Substitutions in a minibinder against a DUF3077 domain-containing protein

The target is a DUF3077 domain-containing protein from Gammaproteobacteria, and the sequence used here may be a single domain of it. The modelled binding site is mostly helical, with a few loop residues, and mixes nonpolar side chains with polar and charged ones.

Target sequence: MTLTRADFHEQNQASACTEALRLFEQKAVLQGAWLNWVASQIYTLRPAAYASMVRRELSLLQESSEN

Starting sequence of the 78-residue minibinder: SKIEEYLEILKILKEEYEKNEEKLKKIFSEEDFEKLKGFVYAYRFIVEMGAYTFLPGAYRLMLPEAIRIYKKVKKILN

A model of the two together, with the target as the first chain:
Amino acid sequence: MTLTRADFHEQNQASACTEALRLFEQKAVLQGAWLNWVASQIYTLRPAAYASMVRRELSLLQESSEN
Amino acid sequence: SKIEEYLEILKILKEEYEKNEEKLKKIFSEEDFEKLKGFVYAYRFIVEMGAYTFLPGAYRLMLPEAIRIYKKVKKILN
């Protein structure tokens, strides 16, 4: 039985949001090194669709914190 | 601009890393090699994954360190 793309995103959205929050929480700790560290974390995530979900969630967190 | 300078440095680091990974790993300290890899990952994230929203904050804090690593790569490979 094969999951659809919509099923994959729904099943993984909470995980991707949690992962993005974990990455975002380290921003104050890592300061200048934060982006390099985030990039290494996201680059290793599999499958690529999941990594893209985490990137999008992290971008949303950054945009909302800049308000 | 400083943003363009930062991206150019990252591009060079990524290219040299991909061509010379084993030589650089052998010669760099463990700490500096990890920093080099960090800049390669940053290039891939910003440019290859399109994460440009992170770029303005990154270059301001990391440009001096990127320049330092760049100079060491050039010394080793030249």

All structures and outcomes described here are computed, and none comes from an experiment. Each round makes one substitution in the parent sequence, meaning the best binder design so far, and is judged against it.

1. What does Phe54Arg, in the binder's third helix, do to predicted affinity? It decreases it. Neither the starting design nor the variant can be placed reliably on the target, so contacts cannot explain the result, though trading an aromatic ring for a charged group may remove useful nonpolar surface.

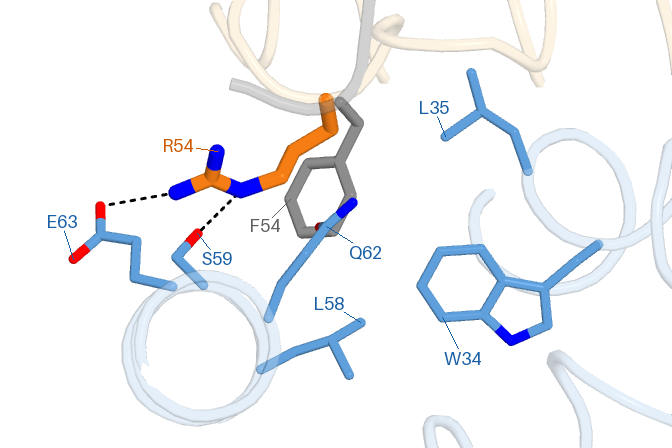
Phe54Arg, with the old side chain in gray, the new one in orange, and target residues Trp34, Leu35, Leu58, Ser59, Gln62 and Glu63 in blue. Each close-up shows one of several predicted models, with close polar atoms joined by dashes; the discussion ignores those that don't recur across predictions.

2. How does Phe39His, in the second helix, fare? It performs about the same in silico and is not kept. The binding geometry is uncertain with either residue, and the smaller, more polar ring brings no evident benefit or cost.

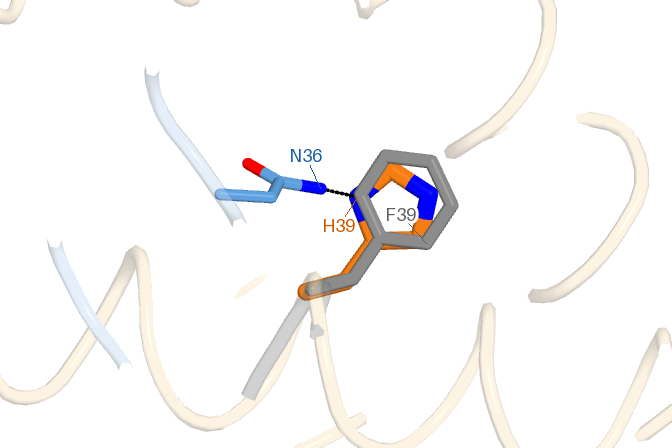
Phe39His, shown with target Asn36.

3. What follows from Phe54Ser, which puts a small polar side chain in the third helix? The result is a predicted loss, again without a dependable model of the complex. Since both long, charged arginine and short, neutral serine fall behind, the likely common cause is the missing phenyl ring.

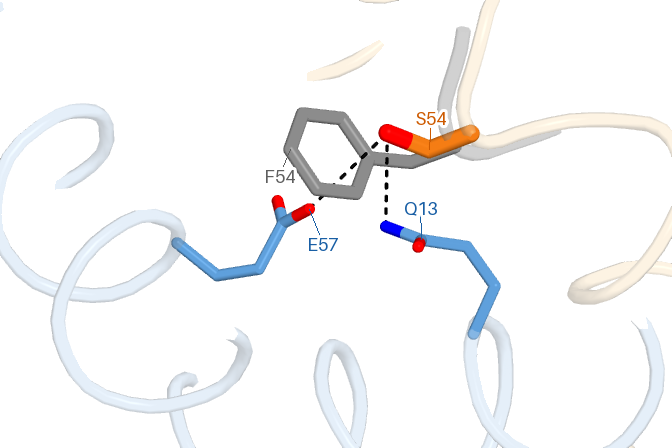
Phe54Ser, with the old binder laid onto the new pose and target Gln13 and Glu57 drawn.

4. Does Ala42Tyr, in the second helix, change the prospect of binding? By the model, this variant is less likely to bind. Its position on the target is unresolved, so it is only an inference that a large, rigid ring fits poorly in place of a methyl group.

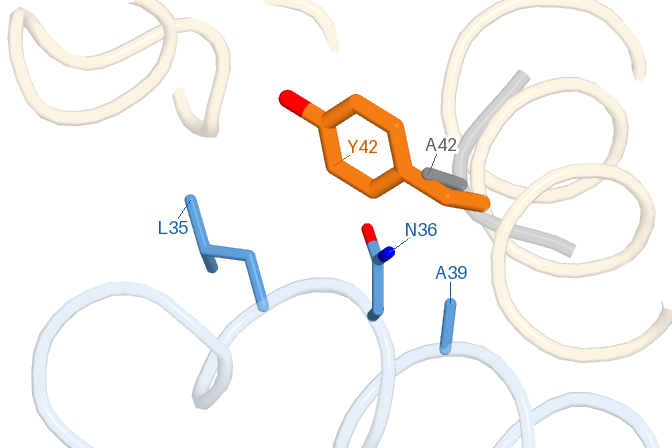
Ala42Tyr, shown with target Leu35, Asn36 and Ala39.

5. How does Ile46Arg, a turn further along that helix, compare with the parent sequence? It underperforms in silico. There are no trustworthy contacts to compare. A charge in place of a branched hydrocarbon could disturb either the interface or the binder's own packing.

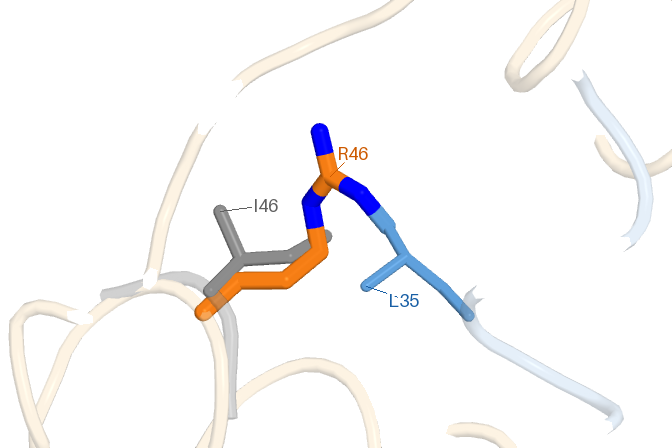
Ile46Arg, with the old binder laid onto the new pose and target Leu35 drawn.

6. What happens with Ala42Asn in the second helix? Predicted affinity decreases, and the starting design remains the parent sequence. The complex is still poorly defined, but asparagine and tyrosine both carry polar groups, which this position may tolerate badly.

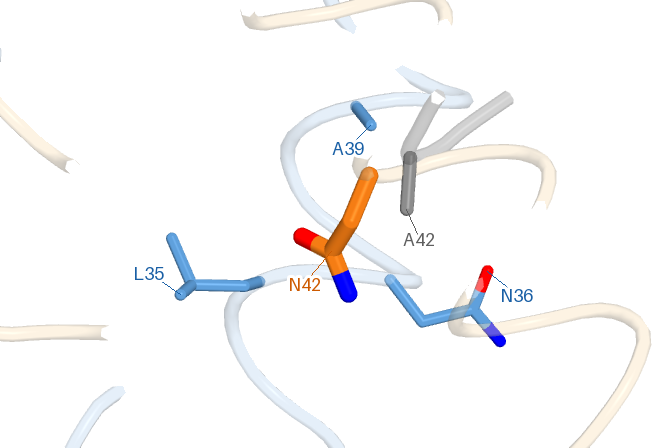
Ala42Asn, shown with target Leu35, Asn36 and Ala39.

7. What is the effect of Met62Asn, in the third helix? It gives a predicted gain and is carried forward. With methionine the binder has no reliable placement, whereas now it settles on the target, with Asn62 hydrogen bonding to the backbone of target Gly32. An amide suits the exposed backbone of a loop, and this bond may help orient the binder.

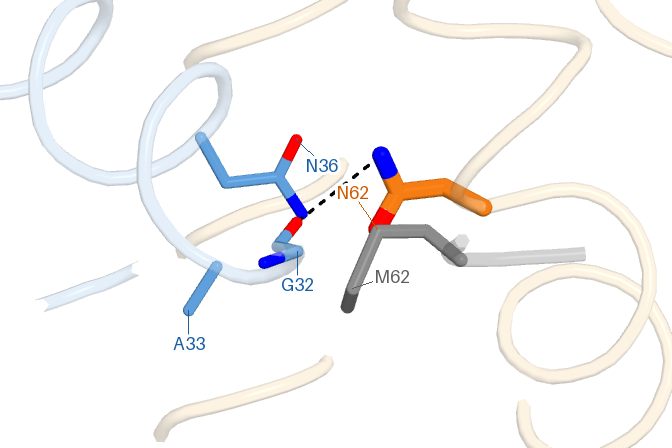
Met62Asn, shown with target Gly32, Ala33 and Asn36.

8. How does Asn62Ser fare at the same position? It underperforms the new parent sequence in silico. The hydrogen bond to target Gly32 gives way to a glancing touch, although binder Ile46 now meets target Leu35. Serine can form hydrogen bonds too, but is probably too short to make this one.

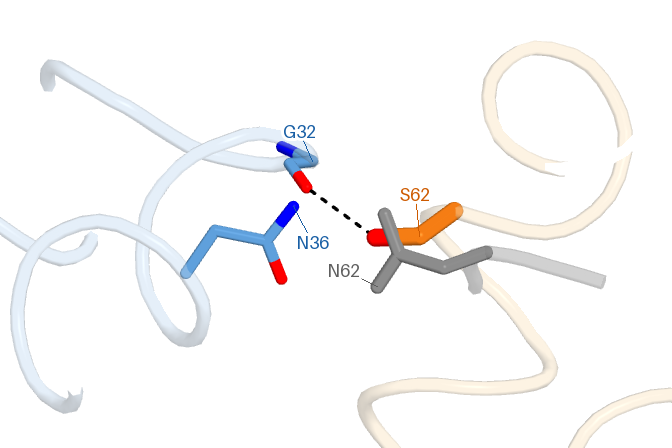
Asn62Ser, shown with target Gly32 and Asn36.

9. What does Tyr41Val, in the second helix, do? It makes binding less likely, by the model. The tyrosine lies against target Ala39, Ser40 and Tyr43, and with valine the binder's placement becomes uncertain again. A short, branched side chain presumably cannot cover the same stretch of helix.

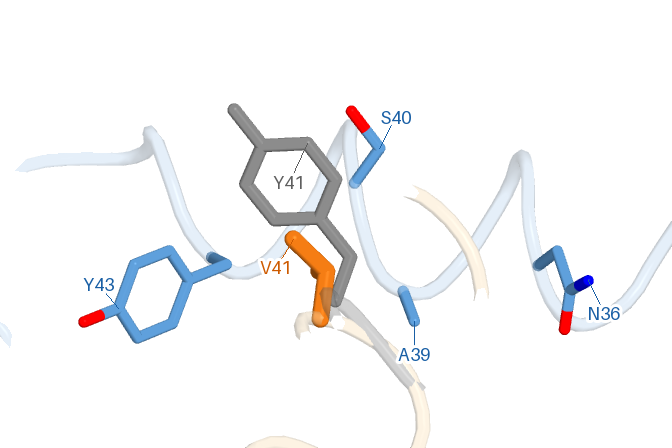
Tyr41Val, shown with target Asn36, Ala39, Ser40 and Tyr43.

10. How does predicted affinity respond to Arg44Tyr, also in the second helix? It increases greatly, and the variant becomes the parent sequence. Both side chains rest against target Tyr43, but an aromatic ring may match that neighbor better than a flexible, charged chain does. Elsewhere, binder Met49 gains contact with target Arg55, while binder Thr53 loses a hydrogen bond to target Ser59.

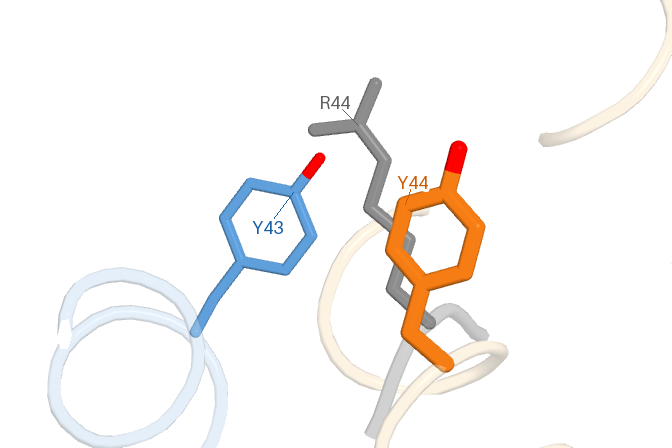
Arg44Tyr, shown with target Tyr43.

11. What comes of Tyr41Leu? It brings a large predicted loss. Leucine touches target Ala39, Ser40 and Tyr43 just as tyrosine does, and binder Ile46 picks up target Leu35, so the contacts alone do not explain the drop. The flat shape of tyrosine, or its hydroxyl, may matter here.

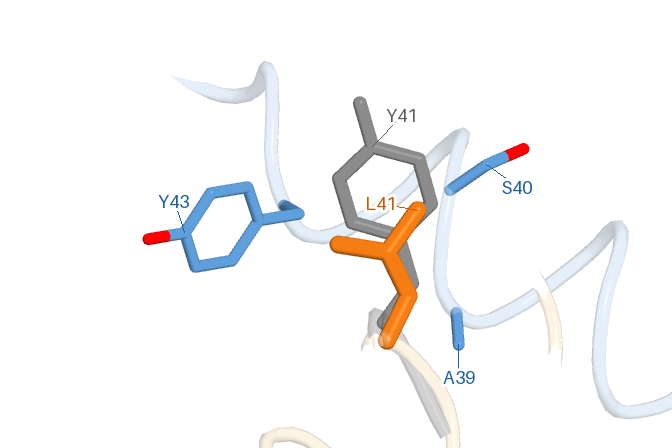
Tyr41Leu, shown with target Ala39, Ser40 and Tyr43.

12. How does Gly38Ser, in the second helix, compare? It underperforms by a wide margin in silico. Glycine only grazes target Asn36, whereas serine presses against it and forms a hydrogen bond. Binder Ile46 and Thr53 also gain contact with target Leu35 and Glu63, respectively. These additions do not account for the loss, but even a small side chain may crowd a spot where the helices approach closely.

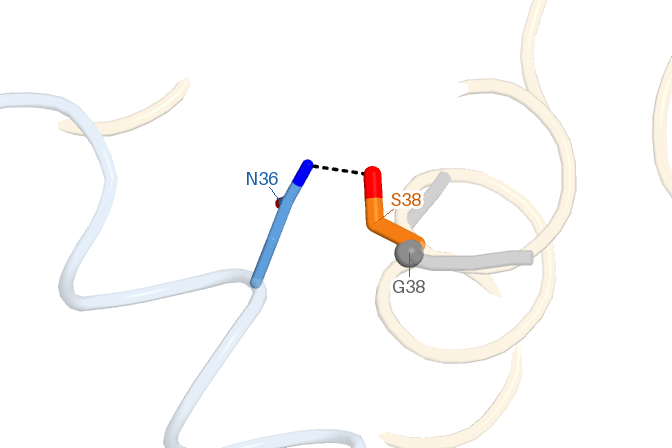
Gly38Ser, shown with target Asn36.

13. What is the result of Ala51Trp, in the loop between the second and third helices? The model finds this variant far less likely to bind. Alanine tucks against target Arg55, and with tryptophan no dependable arrangement of the complex remains. The indole ring is probably too bulky for that space.

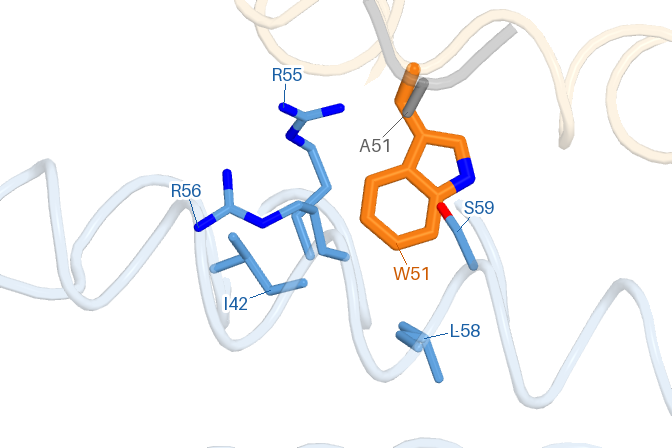
Ala51Trp, shown with target Ile42, Arg55, Arg56, Leu58 and Ser59.

14. What does Tyr44Met do in the second helix? Predicted affinity decreases sharply. Methionine still contacts target Tyr43, so the partner is unchanged. With arginine and methionine both well behind tyrosine, the position seems to prefer a ring to a flexible chain, charged or not.

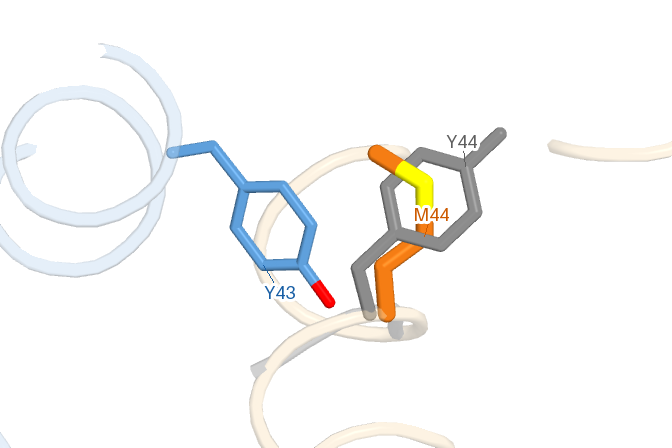
Tyr44Met, shown with target Tyr43.

15. How does Ala42Met fare? It outperforms the parent sequence in silico and is kept. Alanine scarcely reaches target Leu35, Asn36 and Ala39, while methionine fits against them. Being flexible and nonpolar, it may fill space that suits neither tyrosine nor asparagine, though those were tried in an earlier parent sequence. Nearby contacts also shift: binder Tyr44 gains target Ile42, binder Phe45 trades target Leu35 for Leu58, binder Met49 trades target Ile42 for Ser52, and binder Phe39 leaves target Asn36.

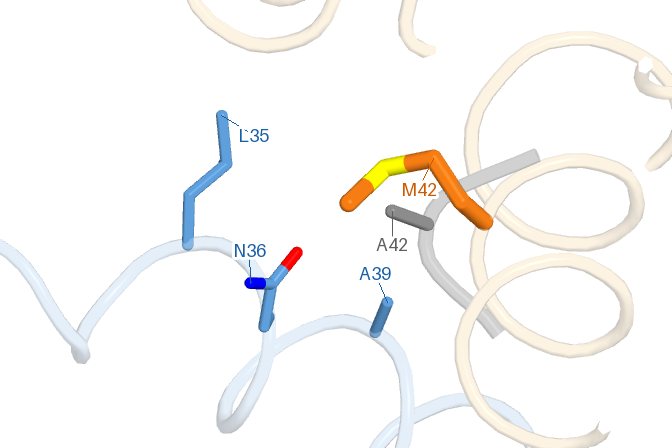
Ala42Met, shown with target Leu35, Asn36 and Ala39.

16. What does Tyr41Val do now that the binder carries Met42 and Tyr44? It causes a large predicted loss. This time the binder keeps a defined position, with valine touching target Ala39 and Tyr43 but missing Ser40. The contacts that binder Tyr44, Phe45 and Met49 gained in the previous round disappear, while Met49 returns to target Ile42 and binder Thr53 meets target Gln62. This suggests that Tyr41 helps seat the whole helix.

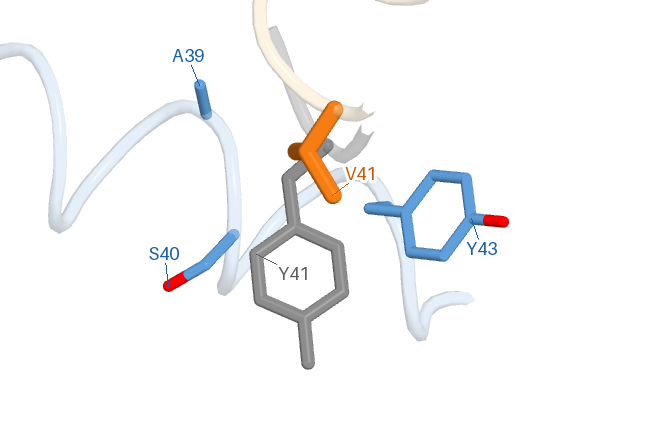
Tyr41Val, shown with target Ala39, Ser40 and Tyr43.

The best design of the series is that of round 15, which combines Met62Asn, Arg44Tyr and Ala42Met. It far outperforms the starting design in silico, and its interface is modelled with confidence.

Final sequence: SKIEEYLEILKILKEEYEKNEEKLKKIFSEEDFEKLKGFVYMYYFIVEMGAYTFLPGAYRLNLPEAIRIYKKVKKILN

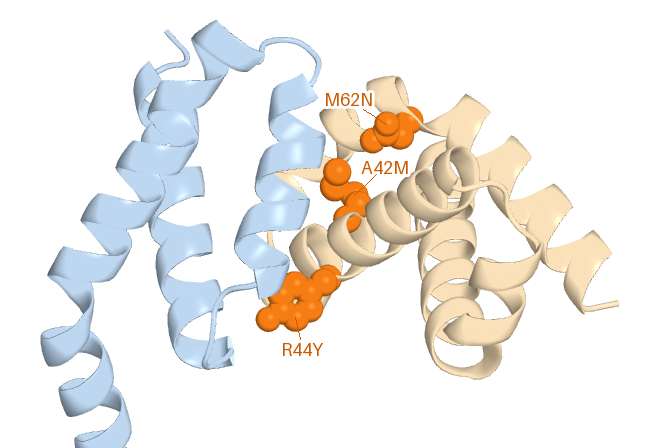
The whole final complex, with the target in pale blue, the binder in pale orange, and the side chains that differ from the start as orange spheres.

Against this target, the predictions favor a binder whose second helix presents aromatic and nonpolar side chains. Binder Tyr41 covers target Ala39, Ser40 and Tyr43, binder Tyr44 lies against target Ile42 and Tyr43, and the binder's flexible Met42 fills the space by target Leu35, Asn36 and Ala39. Binder Phe45 extends this surface over target Val38, Ala39, Ile42, Arg55 and Leu58. Binder Met49 meets target Ala51, Ser52 and Arg55, and its backbone hydrogen bonds to that arginine. Neither Phe45 nor Met49 is varied, so their roles rest on the modelled structure alone.

Beyond that helix, the predictions favor a small residue at binder position 51 and phenylalanine at 54, where the ring sits against target Trp34, Leu35, Leu58, Ser59 and Gln62. At binder position 62 they favor asparagine, whose hydrogen bond goes to the backbone of target Gly32 when first introduced and to target Asn36 in the final complex.

The binder changes to avoid, by the model, are replacing the rings at 41, 44 or 54 with the nonaromatic side chains tried, putting tyrosine or asparagine at 42, arginine at 46 or serine at 62, and adding bulk at Gly38 or Ala51. As Gly38Ser shows, an extra hydrogen bond does not ensure a predicted gain, and the fit of each side chain appears to matter more.